Mutating a minibinder against a MerR family DNA-binding protein from Roseobacteraceae

Target sequence: MQPLKIGQAARETGIGVETIRFYERKGLVTQPPRPIDGGARDYGGDTLWRLKFISGAKKLGFSLAEIAEILELRTAPNTECVAMQARARKKRDEIQERIDGLARLRNNLDELIAACPGRGGIQNCSIVGAIERSSEK

Starting binder: MYKLIKRALSGFSKSTKIKILKKIIKKAQKLYVILNKILKKLKKENGNDDDNEDVKKAKEIIDFVDDFIEYSDAVLEEVQESQ

All structures and changes in binding described here were computed, not measured in the lab.

Round 1. Asp66Gln/Glu70Ala/Glu81Gln removed three acids from the binder's third helix. Asp66 and Glu70 had formed salt bridges with target Arg34 and Arg41, and Glu81 with target Arg11. With these mutations applied, predicted binding went down sharply, and the starting design remained the incumbent. No reliable pose emerged, probably because too much charge pairing was lost at once.

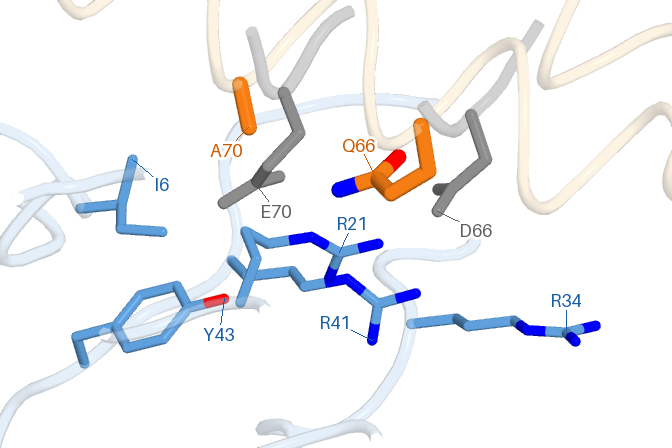
Glu70Ala and Asp66Gln near target Arg21, Arg34 and Arg41, with old side chains gray, new ones orange and target residues blue. The close-ups each come from a single predicted structure, whose polar contacts are dashed; the text goes by what most predictions agree on, which may be fewer bonds.

Round 2. Tyr2Phe/Asp66Arg/Asp73Glu changed a first-helix tyrosine lying against target Glu18, the arginine-binding Asp66, and an acid paired with target Lys5. Predicted affinity afterward was greatly reduced, and the incumbent stayed. The complex could not be placed with confidence, but a positive charge facing target Arg34 and Arg41 would plausibly be repelled.

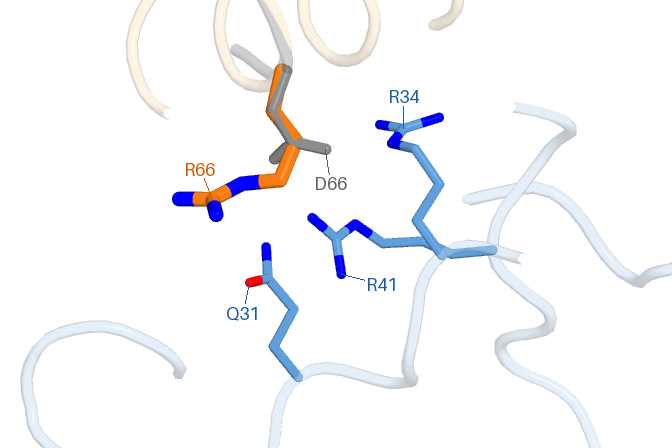
Asp66Arg, overlaid on the earlier pose, near target Gln31, Arg34 and Arg41.

Round 3. Tyr2Leu/Asp66Trp/Glu81Gln altered the binder's contacts with target Glu18, the Arg34 and Arg41 pair, and Arg11, respectively. As a result, computed affinity decreased steeply, so the mutations were dropped. The pose was uncertain. Every variant so far had lost Asp66, which suggested that its charge mattered, though it was never changed alone.

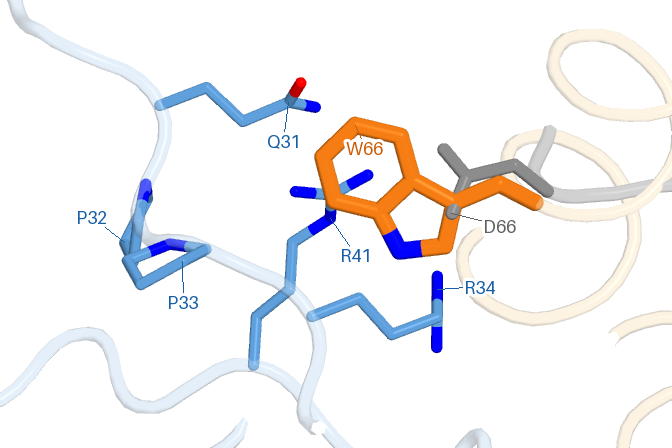
Asp66Trp, overlaid on the earlier pose, near target Pro33, Arg34 and Arg41.

Round 4. In Lys3Glu/Glu70Tyr/Glu81Phe, the first-helix Lys3 had only grazed target Glu18, while the two glutamates had paired with target arginines. Introducing these mutations kept predicted affinity about level, and the incumbent held. Tyr70 packed against target Ile6, Arg21 and Tyr43 and hydrogen-bonded to the backbone of Val17 and Arg21, while Phe81 rested on Arg11. These contacts may have offset the costs: binder Glu3 sat near the like-charged Glu18, and the lost salt bridges included binder Asp73's with Lys5.

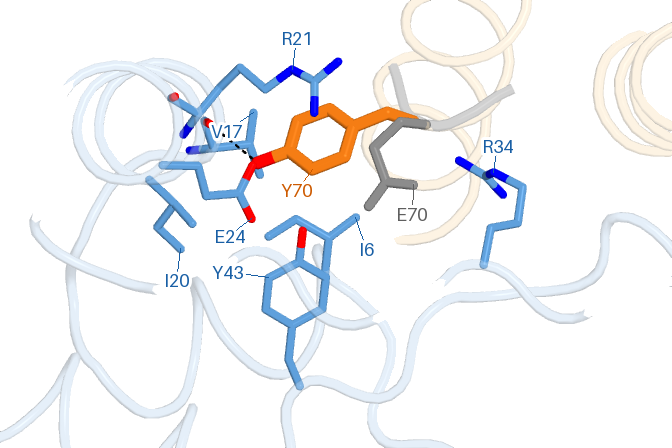
Glu70Tyr among target Ile6, Val17, Arg21 and Tyr43.

Round 5. Glu70Gly/Tyr71Lys/Asp73Val replaced two salt-bridging acids in the third helix and a tyrosine that covered target Val17 and Arg21. Once this set was applied, modelled binding fell a long way, and it was discarded. No dependable pose was found. Glycine offers no side chain to replace glutamate's contacts and tends to loosen helices, while lysine would bring positive charge toward target Arg21.

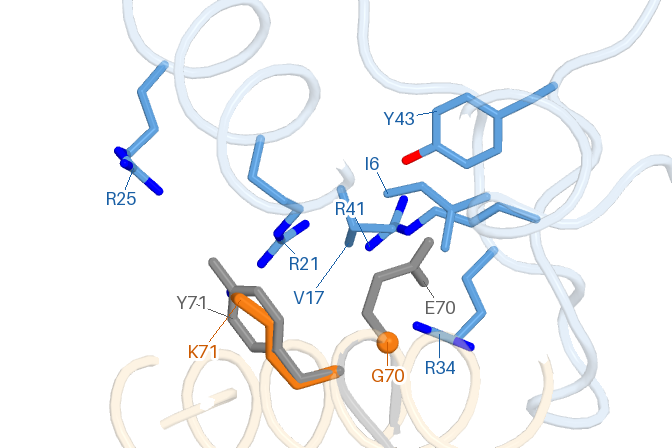
Glu70Gly and Tyr71Lys, overlaid on the earlier pose, near target Val17, Arg21 and Arg41.

Round 6. Tyr32Val/Ile69Thr/Glu70Pro changed three binder residues around target Arg34: Tyr32 in the second helix and Ile69 had packed against it, and Glu70 had paired with its charge. Expected affinity was much reduced, leaving the incumbent in place. The model settled on no convincing arrangement. Proline probably disrupted the third helix, and the other two side chains offered less surface to cover Arg34.

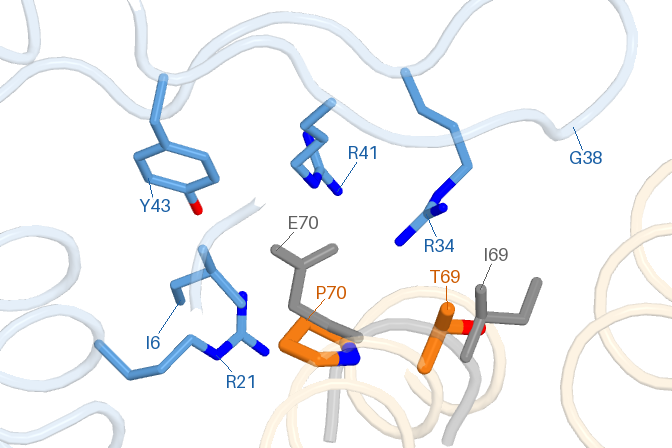
Glu70Pro and Ile69Thr, overlaid on the earlier pose, near target Arg21, Arg34 and Arg41.

Round 7. Glu70Arg/Asp73Glu/Glu81Val changed the acids paired with target Arg34 and Arg41, Lys5, and Arg11, respectively. Predicted affinity decreased as a result, and the set was not kept. The pose was unreliable, but reversing the charge at binder position 70, among target arginines, was a likely cost.

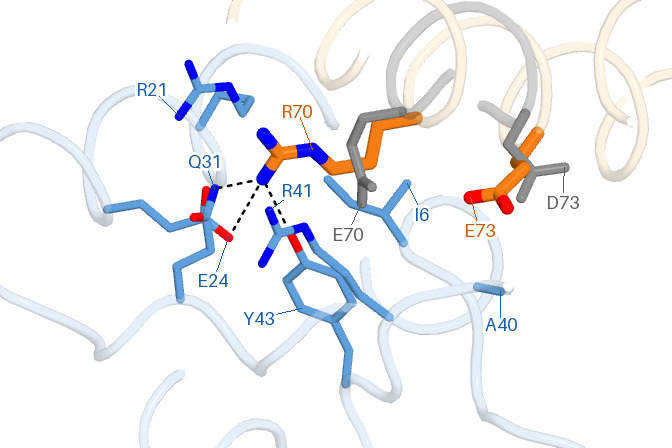
Glu70Arg and Asp73Glu near target Arg21, Ala40 and Arg41.

Round 8. Tyr2Arg/Gln29Ala/Ala74Arg replaced the tyrosine on target Glu18, a second-helix glutamine hydrogen-bonded to the backbone of target Gly38, and an alanine against target Val17. Introducing them lowered computed affinity greatly, so the incumbent stood. No trustworthy pose resulted. Alanine cannot make glutamine's side-chain hydrogen bond, and arginine may have been too large for position 74.

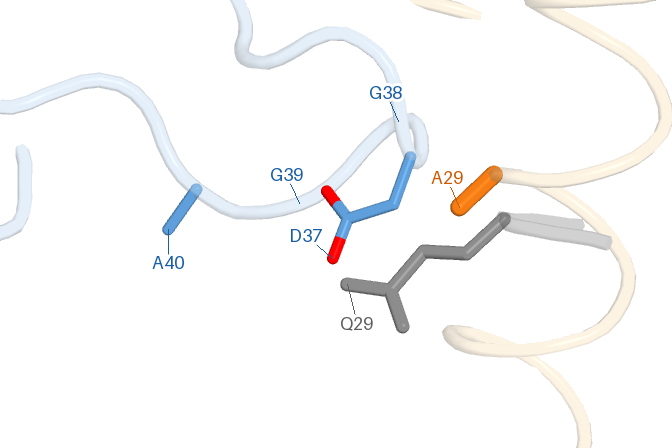
Gln29Ala beside target Asp37, Gly38, Gly39 and Ala40.

Round 9. Ile69Val/Glu70Arg/Glu81Gln shortened a side chain resting on target Arg34 and replaced two arginine-binding acids. With these applied, predicted binding dropped heavily, and the starting design stayed. Its challenger had no firm pose; as in round 7, Arg70 probably met repulsion from the target's arginines.

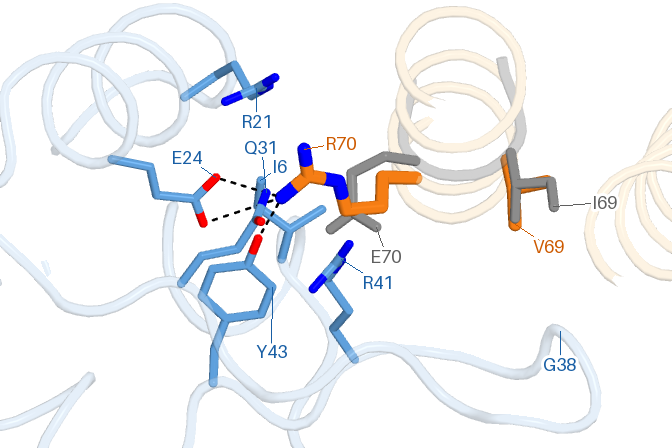
Glu70Arg and Ile69Val near target Arg21, Gly38 and Arg41.

Round 10. Tyr32Trp/Asp67Leu/Ile69Phe enlarged two side chains on target Arg34 and replaced a third-helix acid paired with target Arg21. Predicted affinity improved, and this variant became the incumbent. Trp32 spread across target Arg34, Pro35, Ile36 and Gly38, Phe69 covered Arg34 and Gly38, and Leu67 packed against Arg21. Binder Gln29 gained a hydrogen bond to the backbone of target Asp37. Broad rings probably suit this loop because its glycines leave the backbone exposed, although no mutation could be credited alone.

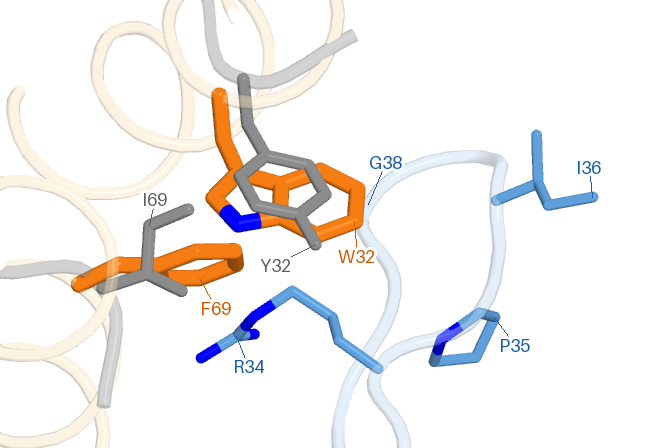
Tyr32Trp and Ile69Phe beside target Arg34, Pro35, Ile36 and Gly38.

Round 11. Gln29Glu/Leu67Phe/Phe69Leu changed the new incumbent's hydrogen bond to target Asp37, its packing on Arg21, and its ring over Arg34 and Gly38. As a result, modelled affinity decreased sharply, and the set was rejected. The pose was doubtful. Glutamate lacks glutamine's hydrogen-bond donor and would sit near the acidic Asp37, while leucine lacks phenylalanine's flat face.

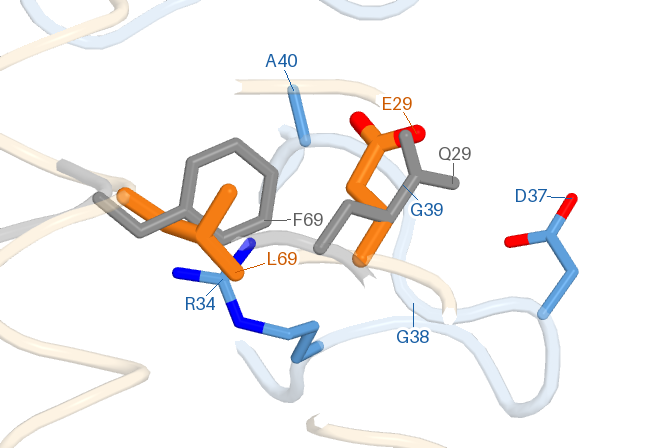
Gln29Glu and Phe69Leu near target Arg34, Asp37 and Gly38.

Round 12. Gln29Leu/Trp32Tyr/Phe69Tyr altered three binder residues touching the target loop from Arg34 to Gly38. Introducing them lowered predicted affinity substantially, and the incumbent remained. No clear pose was obtained. Losing Gln29's hydrogen bond and shrinking the ring at position 32 were plausible causes, and Tyr69 could not be judged separately.

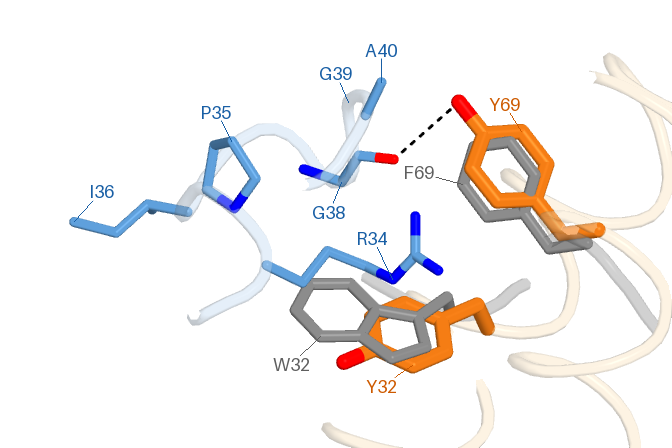
Trp32Tyr and Phe69Tyr beside the target loop from Arg34 to Ala40.

Round 13. Ile25Leu/Asp73Glu/Val75Ala lengthened the acid paired with target Lys5 and changed two residues, in the second and third helices, that had no persistent target contact. With this set applied, computed binding went up, giving a new incumbent. Glu73 formed a salt bridge with target Arg34 and touched Ala40. Binder Glu70 traded its Arg34 bridge for one with Arg21, which binder Asp66 also engaged. The longer acid may have helped, but it had also appeared in the setbacks of rounds 2 and 7. Leu25 and Ala75 stayed off the target, so contacts could not explain any part they played.

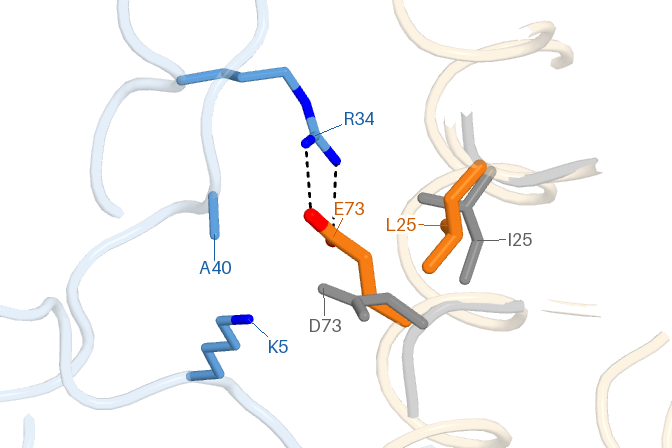
Asp73Glu and Ile25Leu, with target Lys5, Arg34 and Ala40.

Round 14. Gln29Ser/Glu77Asp/Glu78Tyr shortened the glutamine bonded to target Asp37 and a third-helix acid bonded to the backbone of target Gly7 and Gln8; Glu78 had no lasting contact. Predicted affinity was greatly reduced, so nothing was carried forward. The pose was unresolved. Serine may have been too short to reach the loop, consistent with the losses in every variant lacking Gln29.

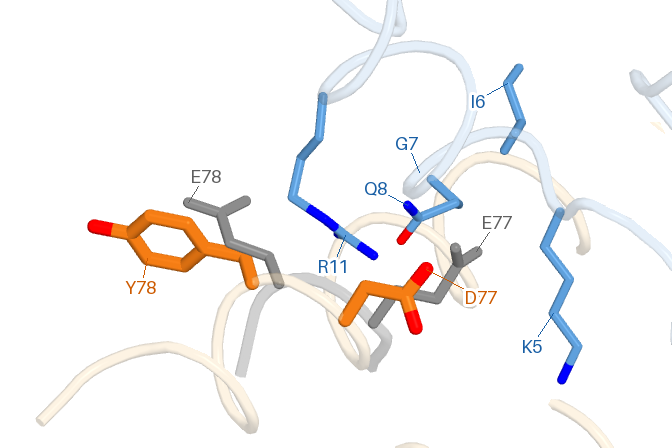
Glu77Asp and Glu78Tyr, overlaid on the earlier pose, near target Gly7, Gln8 and Arg11.

Round 15. Phe69Tyr/Glu77Asp/Glu81His changed the ring on target Arg34 and Gly38, the acid beside Gly7 and Gln8, and the acid paired with Arg11. As a result, predicted affinity increased, and this variant took over as incumbent. Tyr69 packed on target Arg34, Gly39 and Ala40 and hydrogen-bonded to Ala40's backbone. Asp77 took up the Arg11 salt bridge, while His81 packed against and hydrogen-bonded to that arginine. Binder Glu70 regained its bridge to Arg34, although Trp32 lost Pro35 and Ile36. The new polar contacts probably helped, suggesting that Tyr69 and Asp77 had been let down by their companions in rounds 12 and 14.

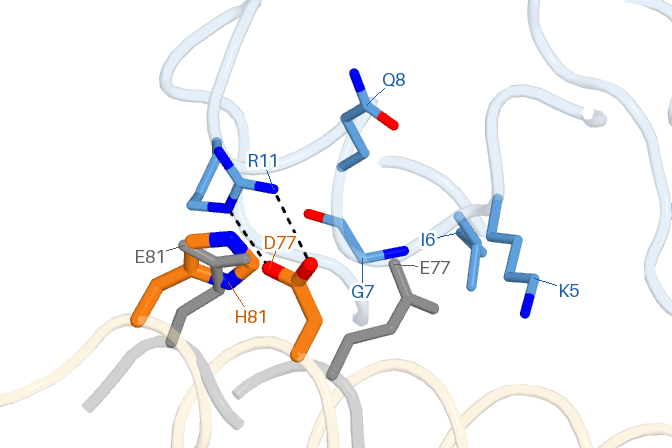
Glu77Asp and Glu81His near target Gly7, Gln8 and Arg11.

Round 16. Asp66Thr/Tyr71Gln/Glu73Asp replaced the acid bridging target Arg34 and Arg41, the ring on Val17 and Glu18, and an acid that by now touched Lys5 and bonded to Gly7's backbone. Introducing them lowered modelled affinity steeply, and the incumbent was retained. No credible pose emerged; losing Asp66's charge and Tyr71's packing were likely contributors.

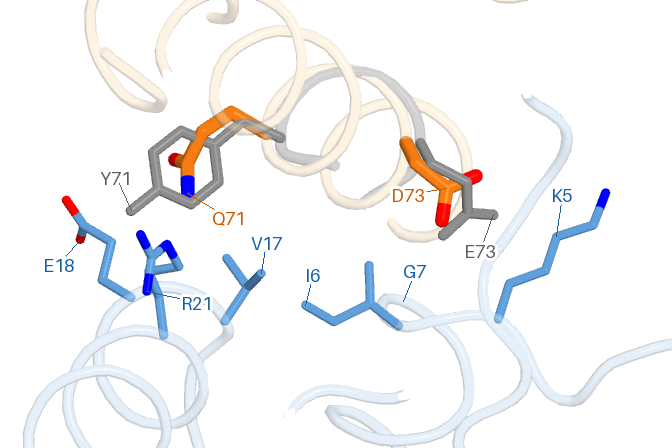
Glu73Asp and Tyr71Gln, overlaid on the earlier pose, near target Lys5, Gly7, Val17 and Glu18.

The best design came from round 15 and carried Ile25Leu/Tyr32Trp/Asp67Leu/Ile69Tyr/Asp73Glu/Val75Ala/Glu77Asp/Glu81His. It was predicted to bind far better than the start, with a confidently modelled interface.

Final binder: MYKLIKRALSGFSKSTKIKILKKILKKAQKLWVILNKILKKLKKENGNDDDNEDVKKAKEIIDFVDLFYEYSEAALDEVQHSQ

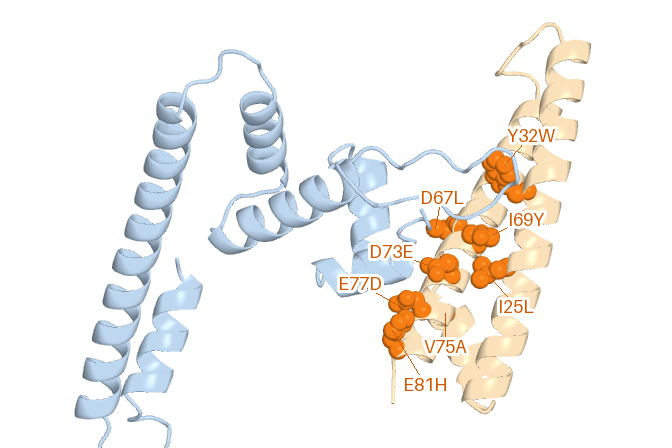
The final complex, with the target pale blue, the binder pale orange and side chains that differ from the start as orange spheres.

Because mutations came in threes, preferences at single positions were inferred. The predictions favored acids at binder positions 66 and 70, facing target Arg34 and Arg41, though tyrosine was tolerated at 70. Against the target's glycine-rich loop, they favored large rings, Trp32 and Tyr69, alongside Gln29 as a backbone hydrogen-bond partner. Around target Val17, Glu18 and Arg21, they favored packing by Tyr2, Leu67, Tyr71 and the small Ala74. Glu73 suited target Lys5 and Gly7, and Asp77 with His81 suited Arg11. The predictions argued against positive charge facing the target's arginines, glycine or proline at position 70, smaller side chains at 32 and 69, and replacing Gln29 or Asp66.